Client: The target is an MD-2-related lipid-recognition domain-containing protein from Entelegynae.

Target sequence: MFSAVILSTILMSQAWALKYTDCGSKTGKILNVQVTGCEETDVCEFKRGEKYNYDVSFESLKDTETLKTVIHGIIGGVALPFPVQNPNACEHSAIECPLQSGQTYNYGYEIEVRRAYPALQANVKWELKDDNNEDVVCVLIPVKVV

Starting binder: NEEEEREEKVLEDLQLMKQIQESIERLKKEAEKSKDAKKIKKKVRKLESILKIFAKAFYEEYIASQ

Structure prediction before any mutation:
Amino acid sequence: MFSAVILSTILMSQAWALKYTDCGSKTGKILNVQVTGCEETDVCEFKRGEKYNYDVSFESLKDTETLKTVIHGIIGGVALPFPVQNPNACEHSAIECPLQSGQTYNYGYEIEVRRAYPALQANVKWELKDDNNEDVVCVLIPVKVV
Amino acid sequence: NEEEEREEKVLEDLQLMKQIQESIERLKKEAEKSKDAKKIKKKVRKLESILKIFAKAFYEEYIASQ
């Protein structure tokens, strides 16, 4: 005879996390991904005229002297490069370079959603690239601009 | 400095629109040579629609507001 307490506990333990895909992290391991207001959503909603914070925690699997931020918006299957104001992740985030194999790091980036942006749905690809232009992290996040 | 920040935003949004237009041009040329021309032309139509919406919003945000 199943208890109502057991059934309720099972239902309450179901929670949606931020939906992301590891799109090819090679010289690092993703530990956690967060975007402001997207903690339990399938698609991140970005309101035009507002700012959002992207944060990724990762373990570096290889020594690297430099770290570069690369962002693409994938719309209709076409990858469009997105401008990054300071692509040197060592300067823009609180990351202290060089990275050391086996160490954990946190990278943060502030996303400004311009009022001039079209309302659309896209996949945003966030890459951190090492000295050899290989992905330390590759994170793919579904986004809806409203 | 508000004027300098506004000028930077204008240039960044213009650069993004320019990149969309360049992608459209590349896809149009690819469609002339490809077995998958129908699929590529569908991407072109979507990007052209997006660029039109972007250009209108760009004008309203940066030009018409003066």

Consultant: All structures and outcomes here are computed, so statements about binding describe the quality of a predicted interface, untested by experiment.

Client: The first swap is K46L, in the binder's second helix, where Lys46 rests against the target's Gly76. What happens?

Consultant: The modelled interface improves, making this variant the incumbent. Leu46 meets the target's Ile75, and other binder leucines pick up target Val78 and Leu80, though a salt bridge to target Arg115 is lost. Leucine probably suits this greasy stretch better than a charged lysine.

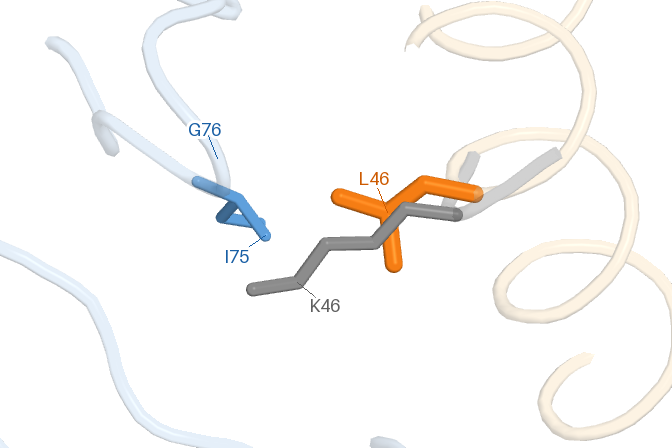
K46L beside target Ile75 and Gly76, with the old side chain gray, the new one orange and target residues blue. Here and below, any dashes link polar atoms that lie close in one sampled model; the text counts only contacts that most of the models share.

Client: What about E12V? In the first helix, Glu12 hydrogen-bonds to the target's Gln85 and forms a salt bridge with its Arg114.

Consultant: Predicted affinity decreases, so Glu12 stays. Valine still touches Gln85 but can make neither polar interaction, which likely explains the loss.

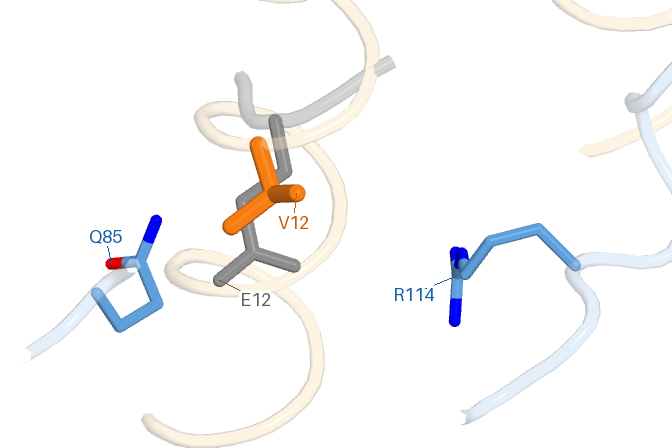
E12V with target Gln85 and Arg114.

Client: And E8R? The binder's Glu8 has no lasting contact with the target.

Consultant: Predicted affinity increases, and the incumbent becomes K46L+E8R. Arg8 lies against the target's Gln85, although it also brings a positive charge near target Arg114. The added reach may help, but the contacts do not fully explain the gain.

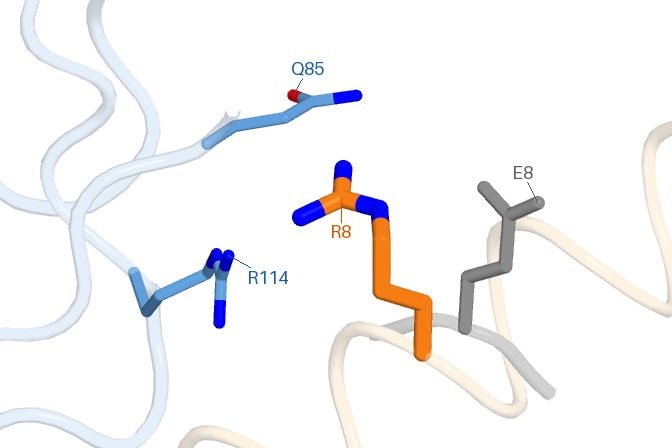
E8R with target Gln85 and Arg114.

Client: E61R reverses a charge on the second helix, where Glu61 leans on the target's Arg115. How does it fare?

Consultant: The modelled interface deteriorates. Arg61 sits close to Arg115, and repulsion between the two positive charges is the probable cause. Glu61 is kept.

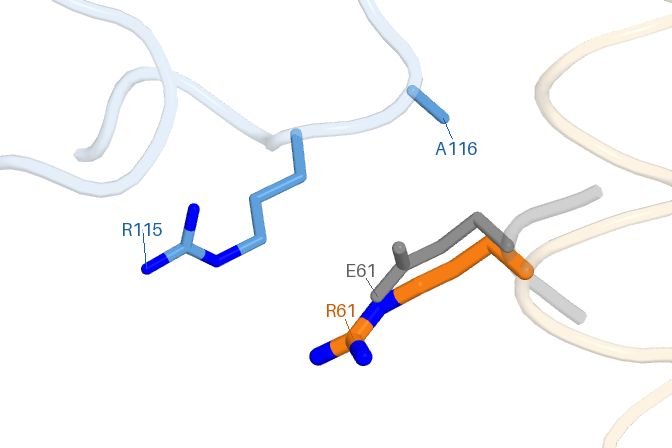
E61R with target Arg115 and Ala116.

Client: In the first helix, Asp13 lies against the target's Arg114 and forms a salt bridge with it. What does D13N do?

Consultant: It brings a large decrease in predicted affinity and is dropped. Asn13 hydrogen-bonds to Arg114, while the binder's Lys9 loses its backbone hydrogen bond with that residue. Since asparagine is nearly the same size as aspartate, the charge seems to be what matters. A new bridge from binder Glu61 to Arg114 does not make up for it.

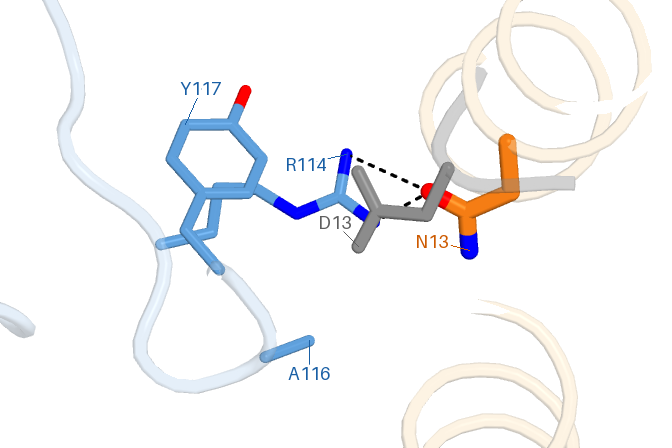
D13N with target Arg114, Ala116 and Tyr117.

Client: How about L27Y, where the binder's Leu27 only grazes the target's Val78?

Consultant: The modelled interface deteriorates, and Leu27 remains. Tyr27 makes fuller contact with Val78, so the contacts offer no clear reason.

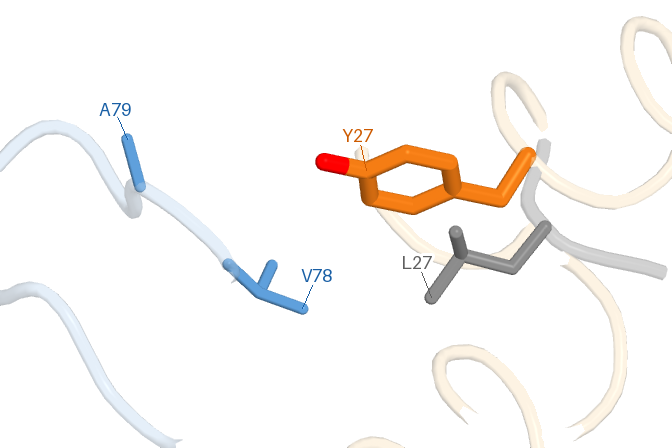
L27Y with target Val78 and Ala79.

Client: Phe54, on the second helix, covers the target's loop residues Ala116, Tyr117 and Pro118. What follows from F54V?

Consultant: Predicted affinity decreases sharply. Val54 reaches only Pro118, and the binder's Glu12 loses its salt bridge to target Arg114. Valine is probably too small to span the loop, and Phe54 stays.

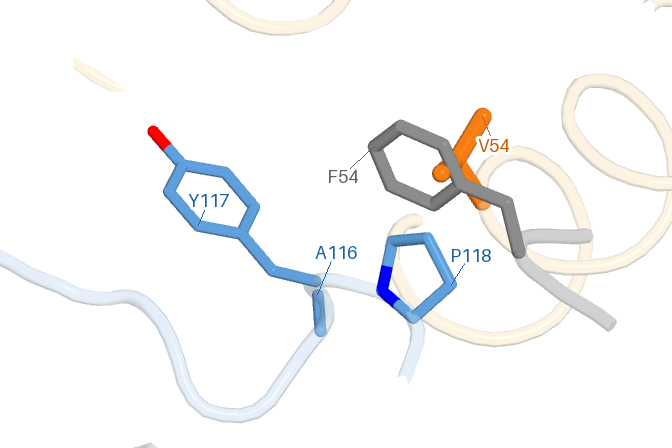
F54V with target Ala116, Tyr117 and Pro118.

Client: Next door, the binder's Ile53 touches target Pro118. What about I53Y?

Consultant: With this swap the modelled interface deteriorates, leaving the incumbent in place. Tyr53 finds no stable hold on the target, perhaps because its long ring cannot settle where isoleucine sits.

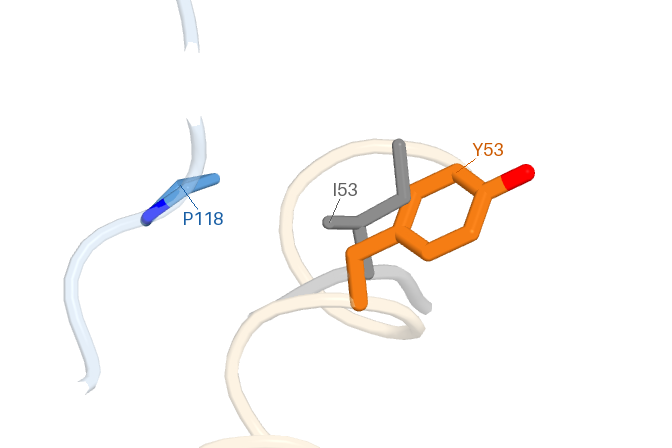
I53Y with target Pro118.

Client: And I53V, at that same contact with Pro118?

Consultant: Predicted affinity is essentially unchanged, so Ile53 is retained. Valine still touches Pro118, suggesting that a compact, branched hydrophobic side chain is enough.

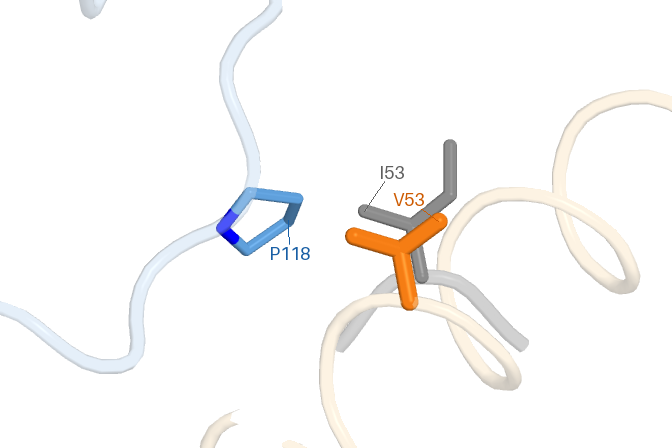
I53V with target Pro118.

Client: F54I replaces the binder's ring over target Ala116, Tyr117 and Pro118 with isoleucine. What is the result?

Consultant: The modelled interface deteriorates greatly, and the swap is set aside. Ile54 keeps only Pro118. Hydrophobicity alone apparently cannot replace the ring's reach and flat face.

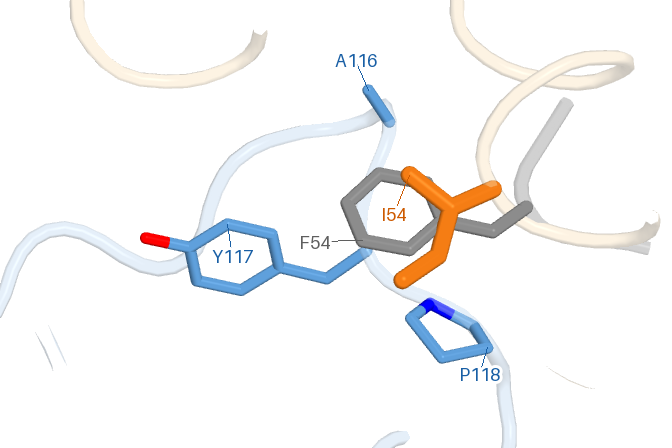
F54I with target Ala116, Tyr117 and Pro118.

Client: On the first helix, Gln19 rests on Pro81 in a target strand. How does Q19N compare?

Consultant: The modelled interface improves, and K46L+E8R+Q19N takes over as incumbent. Asn19 keeps the contact with Pro81 and adds a hydrogen bond to its backbone. The shorter side chain may fit more comfortably against the strand.

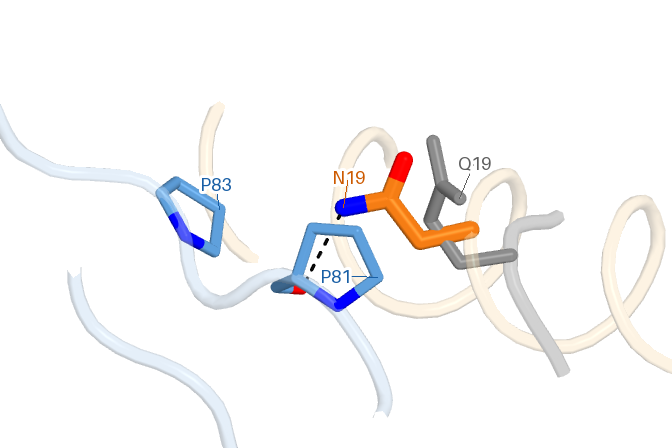
Q19N with target Pro81 and Pro83.

Client: What does F54L do where the binder's Phe54 spans target Ala116, Tyr117 and Pro118?

Consultant: Predicted affinity decreases, so Phe54 stays. Leu54 touches only Tyr117, which the binder's Leu16 no longer reaches. The penalty is milder than for valine or isoleucine, possibly because leucine holds on to Tyr117 and sits more easily in a helix.

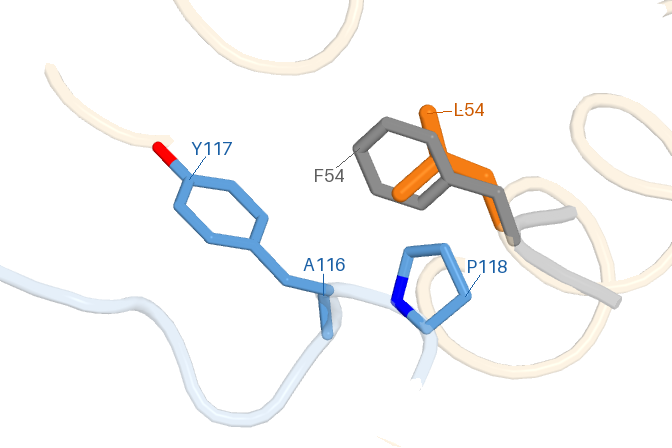
F54L with target Ala116, Tyr117 and Pro118.

Client: The binder's Asn19 touches target Pro81 and bonds to its backbone. What about N19F?

Consultant: The modelled interface deteriorates, and Asn19 is kept. Phe19 contacts both Pro81 and Pro83 on the target, without the hydrogen bond. Its bulk may be unwelcome here despite the wider contact.

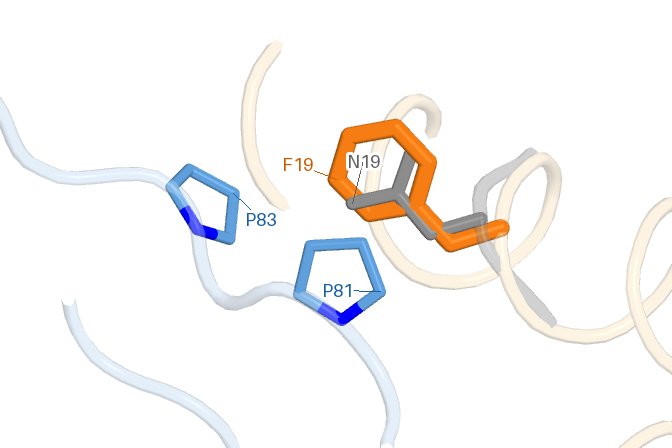
N19F with target Pro81 and Pro83.

Client: Leu47, on the second helix, sits against the target's Val78. How does L47Y turn out?

Consultant: A steep decrease in predicted affinity leaves Leu47 in place. Tyr47 touches target Val78 and Leu80 and hydrogen-bonds to the backbone of Ala79, but binder Arg8 and Asn19 lose their packing against target Gln85 and Pro81, respectively. The larger ring may shift the binder at the first helix's expense.

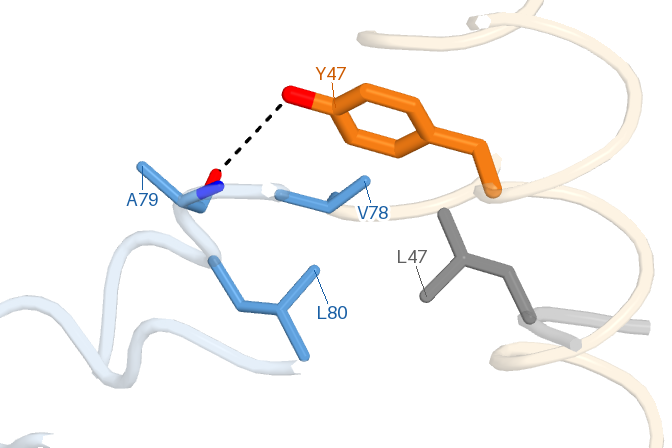
L47Y with target Val78, Ala79 and Leu80.

Client: F54Q puts a polar side chain where the binder's ring meets target Ala116, Tyr117 and Pro118. What happens?

Consultant: The modelled interface deteriorates severely, and the incumbent stands. Gln54 contacts only Pro118. A flexible amide is probably a poor substitute for a broad nonpolar surface on this loop.

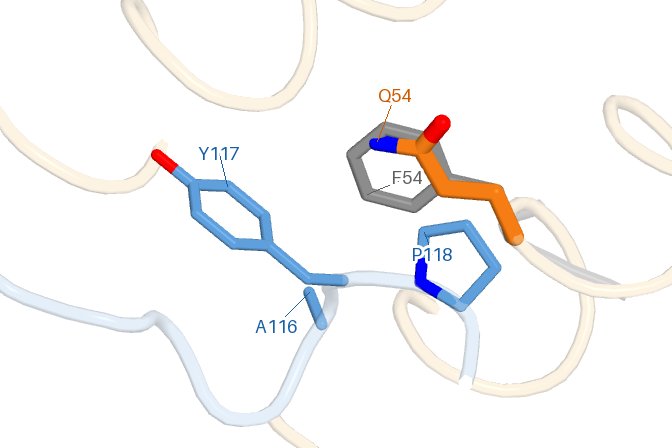
F54Q with target Ala116, Tyr117 and Pro118.

Client: And N19V, given the packing and backbone hydrogen bond between binder Asn19 and target Pro81?

Consultant: Predicted affinity holds about level, and Asn19 remains. Val19 touches Pro81 without any hydrogen bond, while several contacts shift elsewhere. This suggests that small size matters more than the bond, since glutamine and phenylalanine both rank below asparagine.

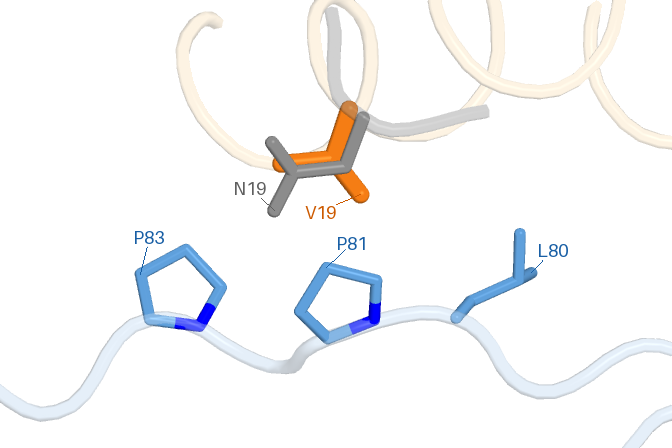
N19V with target Leu80, Pro81 and Pro83.

Client: What of E48Q? On the second helix, Glu48 makes no persistent target contact.

Consultant: The modelled interface is much the same, so the swap is not carried forward. Gln48 also stays clear of the target, which is presumably why the charge matters little.

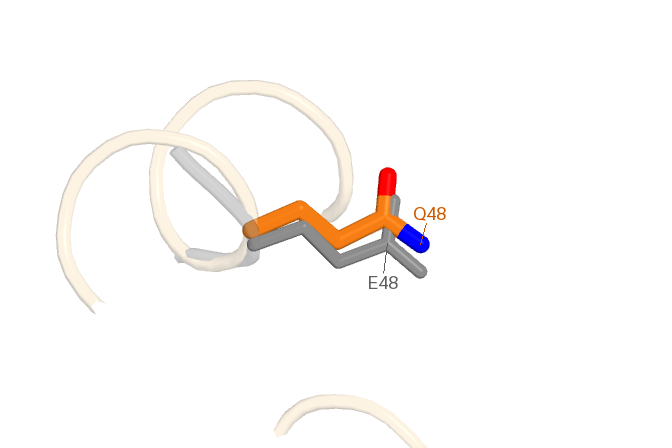
E48Q, with no target residue near enough to draw.

Client: Which variant ranks best overall?

Consultant: K46L+E8R+Q19N does. Its predicted affinity is far above that of the starting binder, and its interface is modelled with confidence.

Final binder: NEEEERERKVLEDLQLMKNIQESIERLKKEAEKSKDAKKIKKKVRLLESILKIFAKAFYEEYIASQ

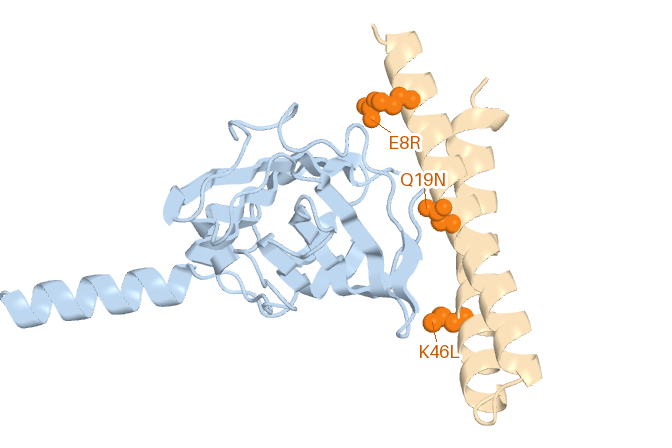
The whole final complex, with the target pale blue, the binder pale orange and the side chains changed by K46L+E8R+Q19N as orange spheres.

Client: So what does this target want from a binder?

Consultant: The predictions favor two anchors. One is phenylalanine at binder position 54, spread across the target's Ala116, Tyr117 and Pro118. The other is negative charge facing target Arg114, from binder Asp13 and Glu12, with binder Lys9 pairing with target Glu112 nearby.

Around these, they favor binder leucines at 27, 46 and 47 near the target's hydrophobic strands, a small residue such as asparagine or valine at 19, isoleucine or valine at 53, and arginine over glutamate at 8. Position 48 accepts either glutamate or glutamine.

They argue against removing the acids at 12 and 13, trading the ring at 54 for an aliphatic or polar side chain, and placing arginine at 61 beside target Arg115. They also disfavor tyrosine at 27, 47 or 53 and phenylalanine at 19, even where the larger ring makes additional contacts.